A minibinder for an archaeal dUTPase

The surface our binder covers is a patch of strands and loops on an archaeal deoxyuridine 5'-triphosphate nucleotidohydrolase, or dUTPase. It presents a loop phenylalanine amid acidic and basic side chains, and an 80-residue minibinder lies against it, mainly through two helices.

The target sequence is: MLGRSEILRLIKDENLLSDWDEKALGGSGYDLRAGRFYRLKSSSFLGVSSRKTPQVEEIFGDKLVLAPDEYVLVESVESVKMPAGVAARILPRSSLFRCGCMLYTALVDPGFTGTLTMGLKNECAHEFTLERGARVAQIVFEKVEGTTTLYAGKYQGGKIV

The starting binder is: SEEEGMSEEELRARIKRLKEQVGEAGEEAQALGADTSEVREQYYEVYRLPLRNAADLRRLVRRLRAVLARARATLARARQ

Folding the sequences together gives this model.
């Protein structure tokens, strides 16, 4: 796990994070802010050799209001530019699950560039409100041991779907 | 201007209120079927701006006032 000084070095020398808030950098990770929100508006398919991602509708407003069982995609304010030898993990801030929400995250591969997309679902029977710009996750960085390849997936550049 | 005499705390409170007003106007215009894409992009850009000092905060207030005026114009047209 990379510490604060190494994260700062990578930000300065390799643009590891852009549009970032210095106050959100911790000792061993960075707190990502909720930037944009999307509802899923169509069916989807994930197959062995093909996929059909759903259509989305971007949610406007200062606040996101999630009804019970509602699911949205959350896009970070920050963008990453992952160095060739560094991967990242995204962990939810505990305030989300204390408020009854699950945050769904994925590995961030070396060579990925763009904003980060997460899933957010309200698992409880009460309404949850999230202010745009609130810190929702912590990204942590790790060196990849040995030889690795760079991200060549379909979401390069921070595509939501 | 009015912002020239405001403390950083007052400017931050003004920014918070302006963000709320833009969001409300934009959300209502979108619900009425208006094309809010340009206003929405201008609104999201404010979350990327540096806020290091009072000059940055005053610039953000002016930016948000302009975005709010556009959001309200869009909403007014959608209501016609």
């Amino acid at each position: 796990m990379l510490g604060r000084s190494e994260i700062l070095r990578l930000i300065k020398d390799e643009n590891l994070l852009s549009d970032w808030d210095e106050k959100a950098l911790g000792g061993s990770g960075y707190d990502l802010r909720a930037g944009r929100f999307y509802r899923l508006k169509s069916s989807s398919f994930l197959g062995v050799s093909s996929r059909k991602t759903p259509q989305v509708e971007e949610i406007f407003g200062d606040k996101l209001v999630l009804a019970p069982d509602e699911y949205v995609l959350v896009e970070s304010v920050e963008s990453v530019k992952m160095p060739a030898g560094v991967a990242a993990r995204i962990l939810p801030r505990s305030s989300l699950f204390r408020c009854g929400c699950m945050l769904y995250t994925a590995l961030v591969d070396p060579g990925f560039t763009g904003t980060l997309t997460m899933g957010l679902k309200n698992e409880c029977a009460h309404e949850f409100t999230l202010e745009r710009g609130a810190r929702v996750a912590q990204i942590v960085f790790e060196k990849v041991e040995g030889t690795t390849t760079l991200y060549a997936g379909k979401y390069q550049g921070g595509k939501i779907v | 201007s009015e912002e020239e005499g405001m403390s950083e705390e007052e400017l931050r409170a003004r920014i918070k209120r302006l963000k709320e007003q833009v969001g409300e106007a934009g959300e209502e215009a979108q619900a009425l079927g208006a094309d809010t894409s340009e206003v929405r992009e201008q609104y999201y850009e404010v979350y990327r701006l540096p806020l290091r000092n009072a000059a940055d905060l005053r610039r953000l207030v002016r930016r948000l006032r302009a975005v709010l005026a556009r959001a309200r114009a869009t909403l007014a047209r959608a209501r016609q």

All the structures and binding outcomes here are computational estimates, and none has been measured. Each candidate makes one substitution in the best design so far, which we call the parent, and is compared with it.

(1) We begin with Y43K, on the binder's second helix, where Tyr43 lies against target Phe60. The candidate is predicted to bind much more weakly, and it has no reliable bound structure. A flexible, charged lysine is probably a poor stand-in for a ring beside Phe60.

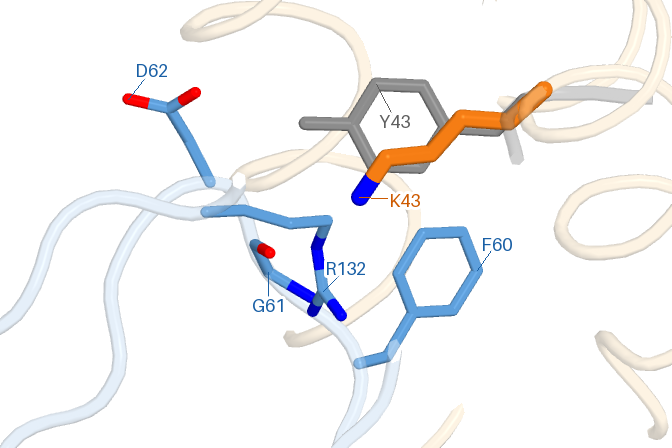
Y43K is overlaid on the parent's pose near target Phe60 and Asp62, with the old side chain gray, the new one orange and target residues blue. Each close-up shows one of several predicted models, with close polar atoms joined by dashes; the description keeps to bonds found in a majority of the models.

(2) Next door, Y44N replaces a tyrosine that rests on target Arg36, Glu58 and Arg132 and hydrogen-bonds to Glu58. Predicted binding is essentially unchanged, so the parent stays. Asparagine still touches Arg36 and hydrogen-bonds to Glu58 and Arg132, suggesting that the ring is dispensable here.

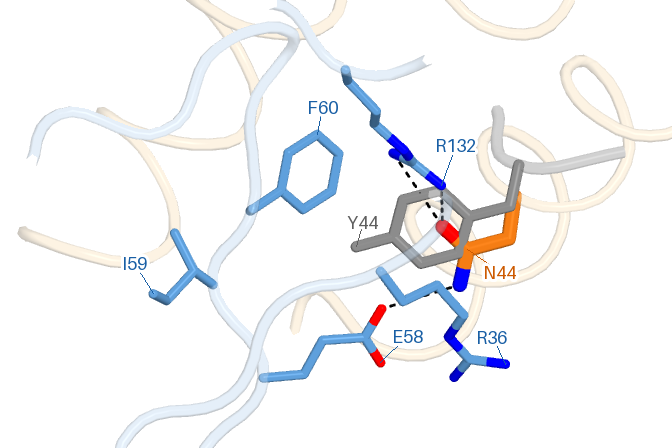
Y44N is shown with target Arg36, Glu58 and Arg132.

(3) On the first helix, K19A shortens a lysine that only grazes target Asp62. This candidate is predicted to bind more weakly. Alanine grazes Asp62 too, and binder Tyr43 even gains contacts with target Gly61 and Asp62, so the contacts do not explain the loss.

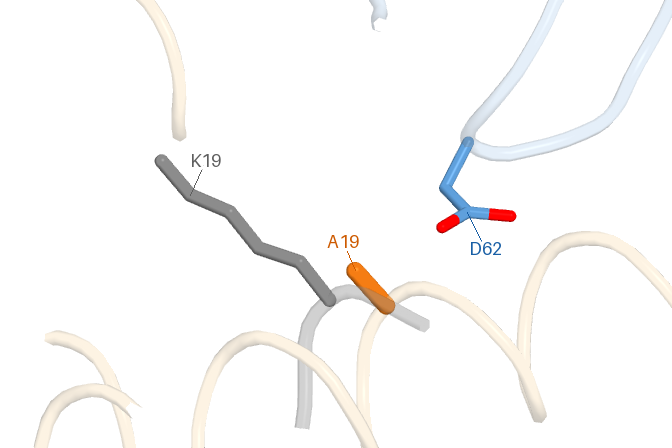
K19A is shown beside target Asp62.

(4) K19S puts a small polar residue in place of that same lysine near Asp62. It too is predicted to bind more weakly. Serine remains at the fringe of the interface, while binder Tyr47 picks up target Val77. Both replacements remove a positive charge, so lysine may offer a longer-range attraction to the acidic loop.

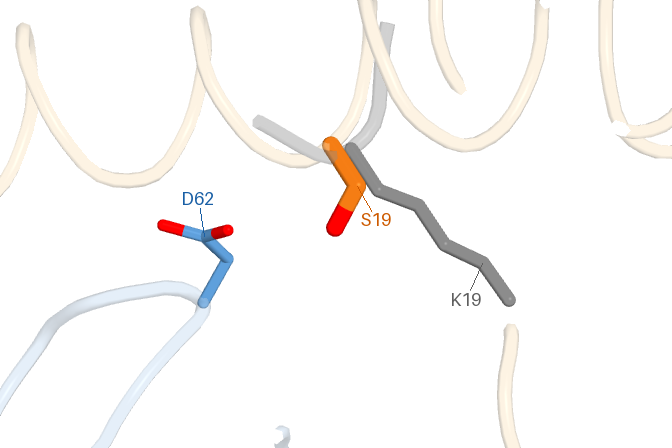
K19S is shown beside target Asp62.

(5) E27R reverses the charge of a first-helix glutamate lying against target Phe60 and Gly61. We see no real change in predicted binding and keep the parent. Arginine only brushes those residues and Asp62, so this position seems to tolerate either charge.

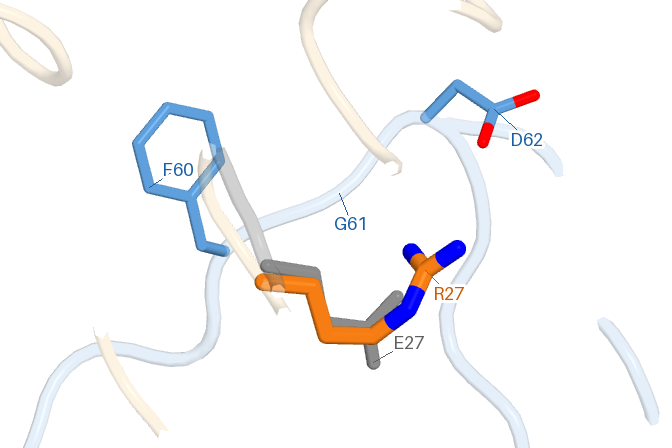
E27R is shown with target Phe60, Gly61 and Asp62.

(6) R40E reverses a charge on the second helix, where Arg40 leans on target Phe60 and forms a salt bridge with Glu58. The result is predicted to bind far more weakly, and its placement on the target becomes uncertain. Most likely, an attraction to Glu58 has turned into repulsion, and the shorter side chain covers less of Phe60.

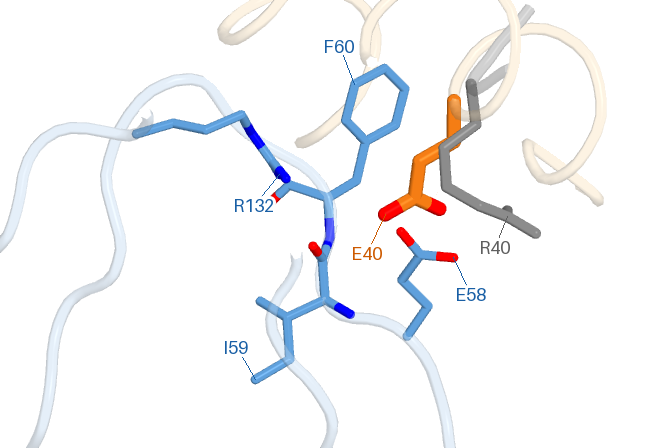
R40E is shown with target Glu58 and Phe60.

(7) Farther along that helix, R48Y removes an arginine that forms a salt bridge with target Asp19. The candidate is predicted to bind more weakly. Tyrosine hydrogen-bonds to the backbone of target Ala34 and Gly35 and touches Val77, Arg132 and Gly133. But binder Tyr47 loses its contact with Gly133 and its backbone hydrogen bond to target Arg33. The new contacts apparently fail to repay these losses and that of Asp19.

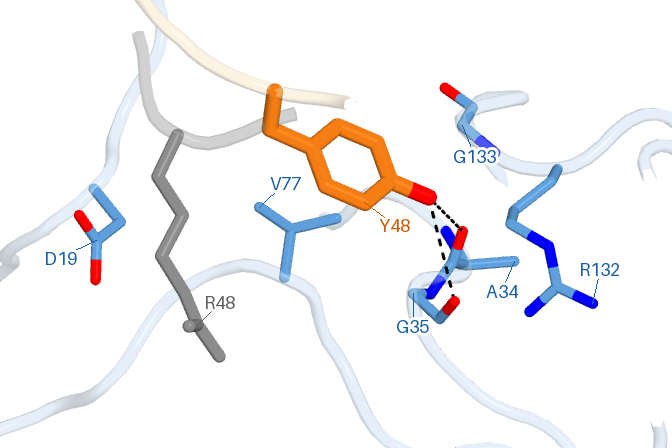
R48Y is shown with target Asp19, Ala34, Gly35 and Val77.

(8) With Y43L, the tyrosine against target Phe60 becomes a branched hydrophobic residue. This version is predicted to bind much more weakly, with no dependable pose. Hydrophobicity alone seems insufficient, and the flat shape or reach of a ring may be what matters.

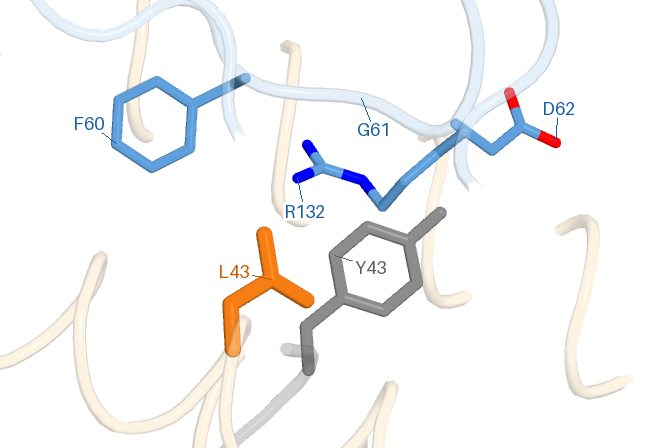
Y43L is shown with target Phe60, Gly61 and Asp62.

(9) Y44A cuts the tyrosine touching target Arg36, Glu58 and Arg132 down to a methyl group. The candidate is predicted to bind much more tightly, and it becomes the parent. Alanine touches only Arg36, and binder Arg48 loses its salt bridge with Asp19, so the gain is not one of added contacts. Tyrosine and asparagine both reach Glu58 and Arg132; perhaps they crowd these charged groups, and alanine lets the helix settle.

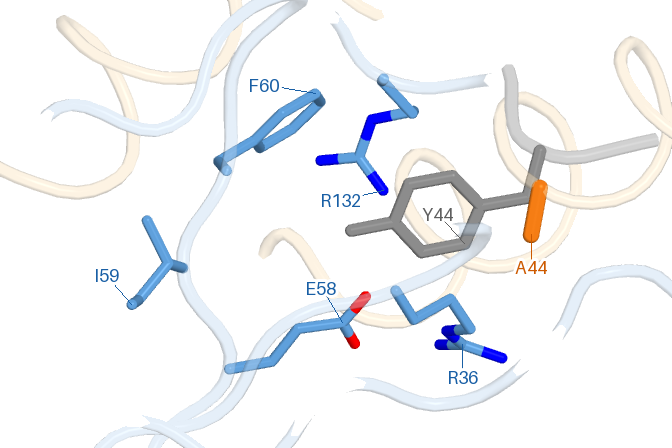
Y44A is shown with target Arg36, Glu58 and Arg132.

(10) On this parent, Y43F removes just the hydroxyl from the ring beside target Phe60. It is predicted to bind more tightly, so we carry it forward together with Y44A. Phenylalanine contacts both Phe60 and Asp62, and binder Gln30 gains a hydrogen bond to the Phe60 backbone, although Tyr47 loses its bond to Arg33. Plausibly, the ring sits better without a hydroxyl to accommodate.

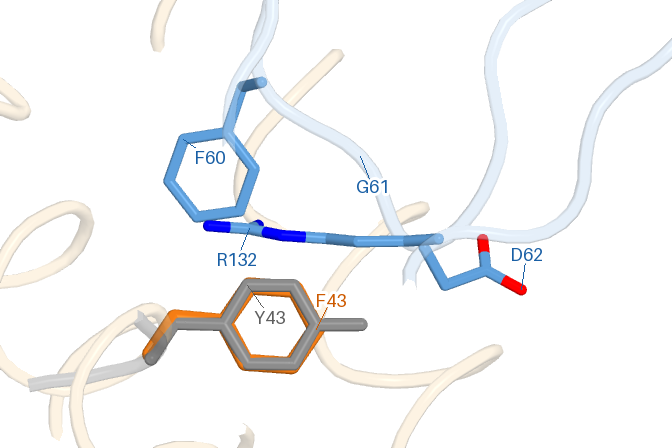
Y43F is shown with target Phe60 and Asp62.

(11) F43S now swaps that ring, which touches target Phe60 and Asp62, for a small polar side chain. The candidate is predicted to bind far more weakly. Serine hydrogen-bonds to target Arg132, but its position no longer contacts Phe60, and Gln30 loses its bond to that residue's backbone. A polar contact apparently cannot replace the aromatic packing.

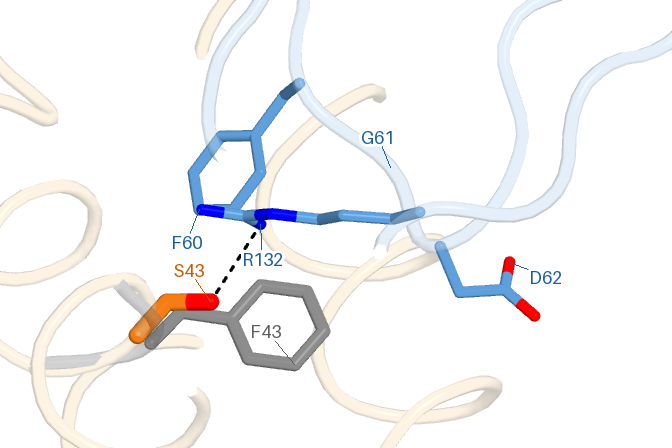
F43S is shown with target Phe60, Asp62 and Arg132.

(12) R48K exchanges one basic residue for another where binder Arg48 rests on target Asp19. Predicted binding holds level, and the parent stays. Lysine forms a salt bridge with Asp19, and Tyr47 regains its backbone bond to Arg33. Either long, positive side chain seems to serve, with no evident benefit from the restored bonds.

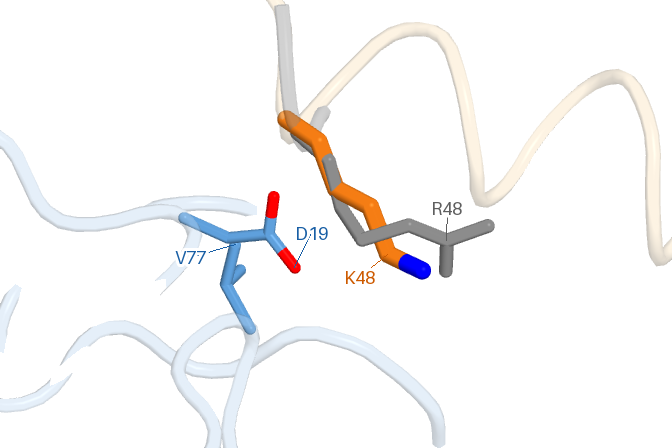
R48K is shown with target Asp19 and Val77.

(13) R12K alters a first-helix arginine that sits near the like charge of target Lys23. The candidate is predicted to bind about as tightly as the parent, which we retain. Lysine makes no persistent contact with the target, suggesting that the original repulsion matters little.

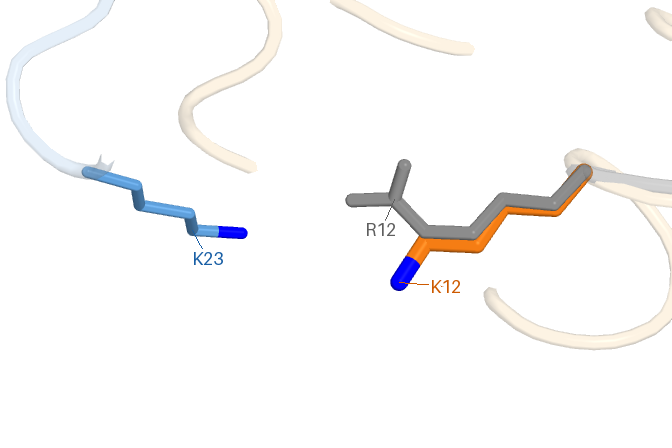
R12K is shown near target Lys23.

(14) Y47D places an acid where binder Tyr47 lies over target Arg132 and Gly133. It is predicted to bind much more weakly, and no trustworthy complex emerges. Aspartate might seem a natural partner for arginine, but it probably cannot replace the broad surface that the ring lays over this loop.

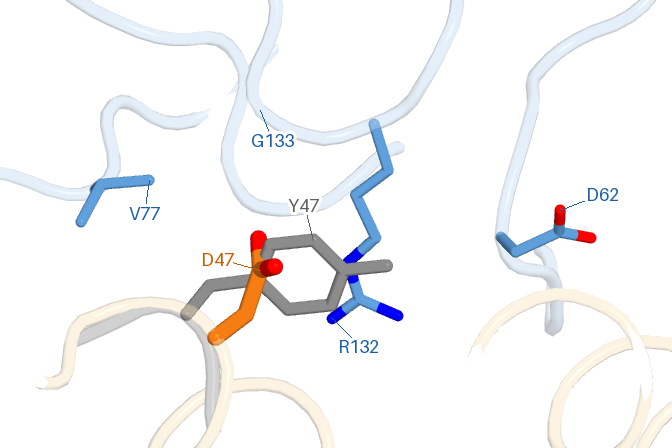
Y47D is overlaid on the parent's pose near target Arg132 and Gly133.

(15) G26F adds a ring to the first helix, at a glycine that just skims target Phe60. This candidate is predicted to bind far more weakly, and its bound position is unclear. There may be no room for a ring, which could clash with Phe60 or with the binder residues around it.

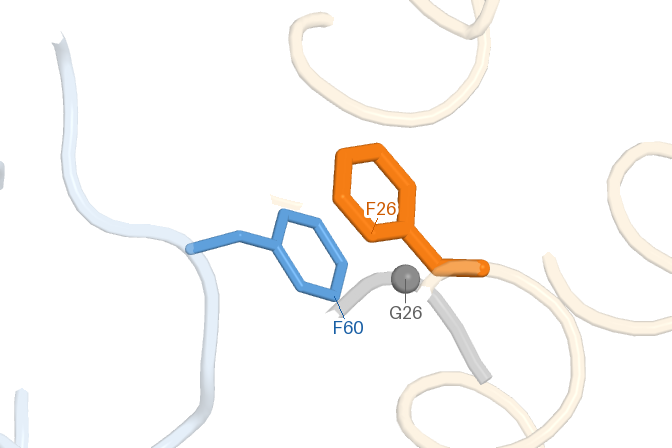
G26F is shown beside target Phe60.

(16) V39L lengthens a second-helix valine that sits against target Phe60. The prediction is for similar binding, so the parent stands. Leucine keeps the contact, suggesting that either aliphatic side chain fits.

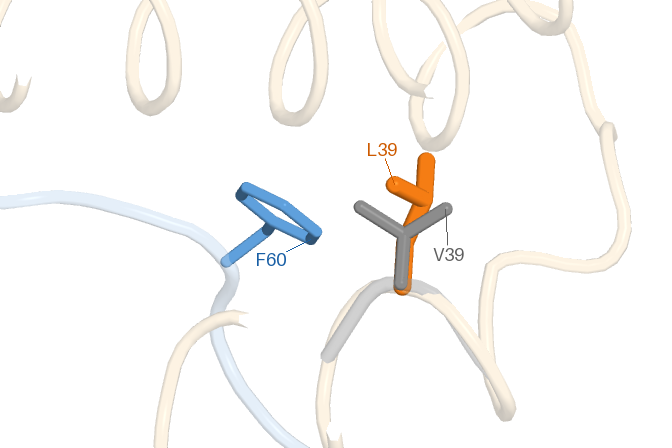
V39L is shown beside target Phe60.

The best design overall is candidate 10, which carries Y43F/Y44A. It has a confidently modelled interface and is predicted to bind much more tightly than the starting binder.

Its sequence is: SEEEGMSEEELRARIKRLKEQVGEAGEEAQALGADTSEVREQFAEVYRLPLRNAADLRRLVRRLRAVLARARATLARARQ

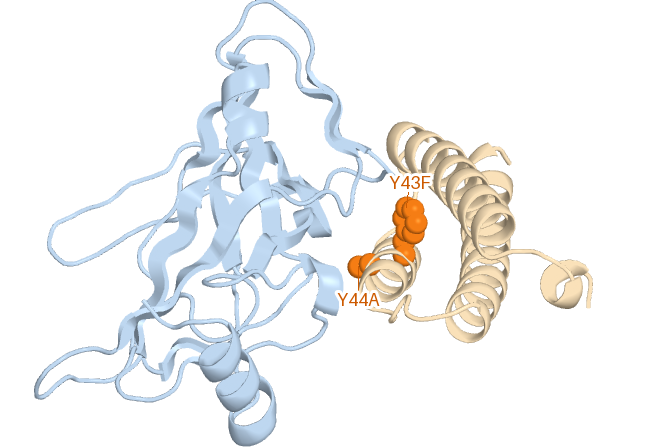
The final complex shows the target in pale blue and the binder in pale orange, with the Y43F/Y44A side chains as orange spheres.

So what does this target want? The predictions favor a binder that encloses target Phe60, here using Val22, Glu27, Thr36, Val39, Arg40 and Phe43, while Gln30 hydrogen-bonds to the backbone of target Glu58 and Phe60. Binder position 43 needs a ring, preferably phenylalanine, and fares badly with lysine, leucine or serine. Position 39 accepts valine or leucine. Alanine is the best residue tried at 44, against target Arg36, and glycine is far preferable to a bulky ring at 26.

Around that core, the predictions favor arginine at binder position 40 for target Glu58, and tyrosine at 47 over target Arg132 and Gly133; avoid an acid at either position. Keep lysine at binder position 19, near target Asp62, and arginine or lysine at 48, facing target Asp19. Positions 12 and 27 tolerate the substitutions tried. On this surface, predicted binding gains come from keeping the key rings and charges while trimming what lies beside them.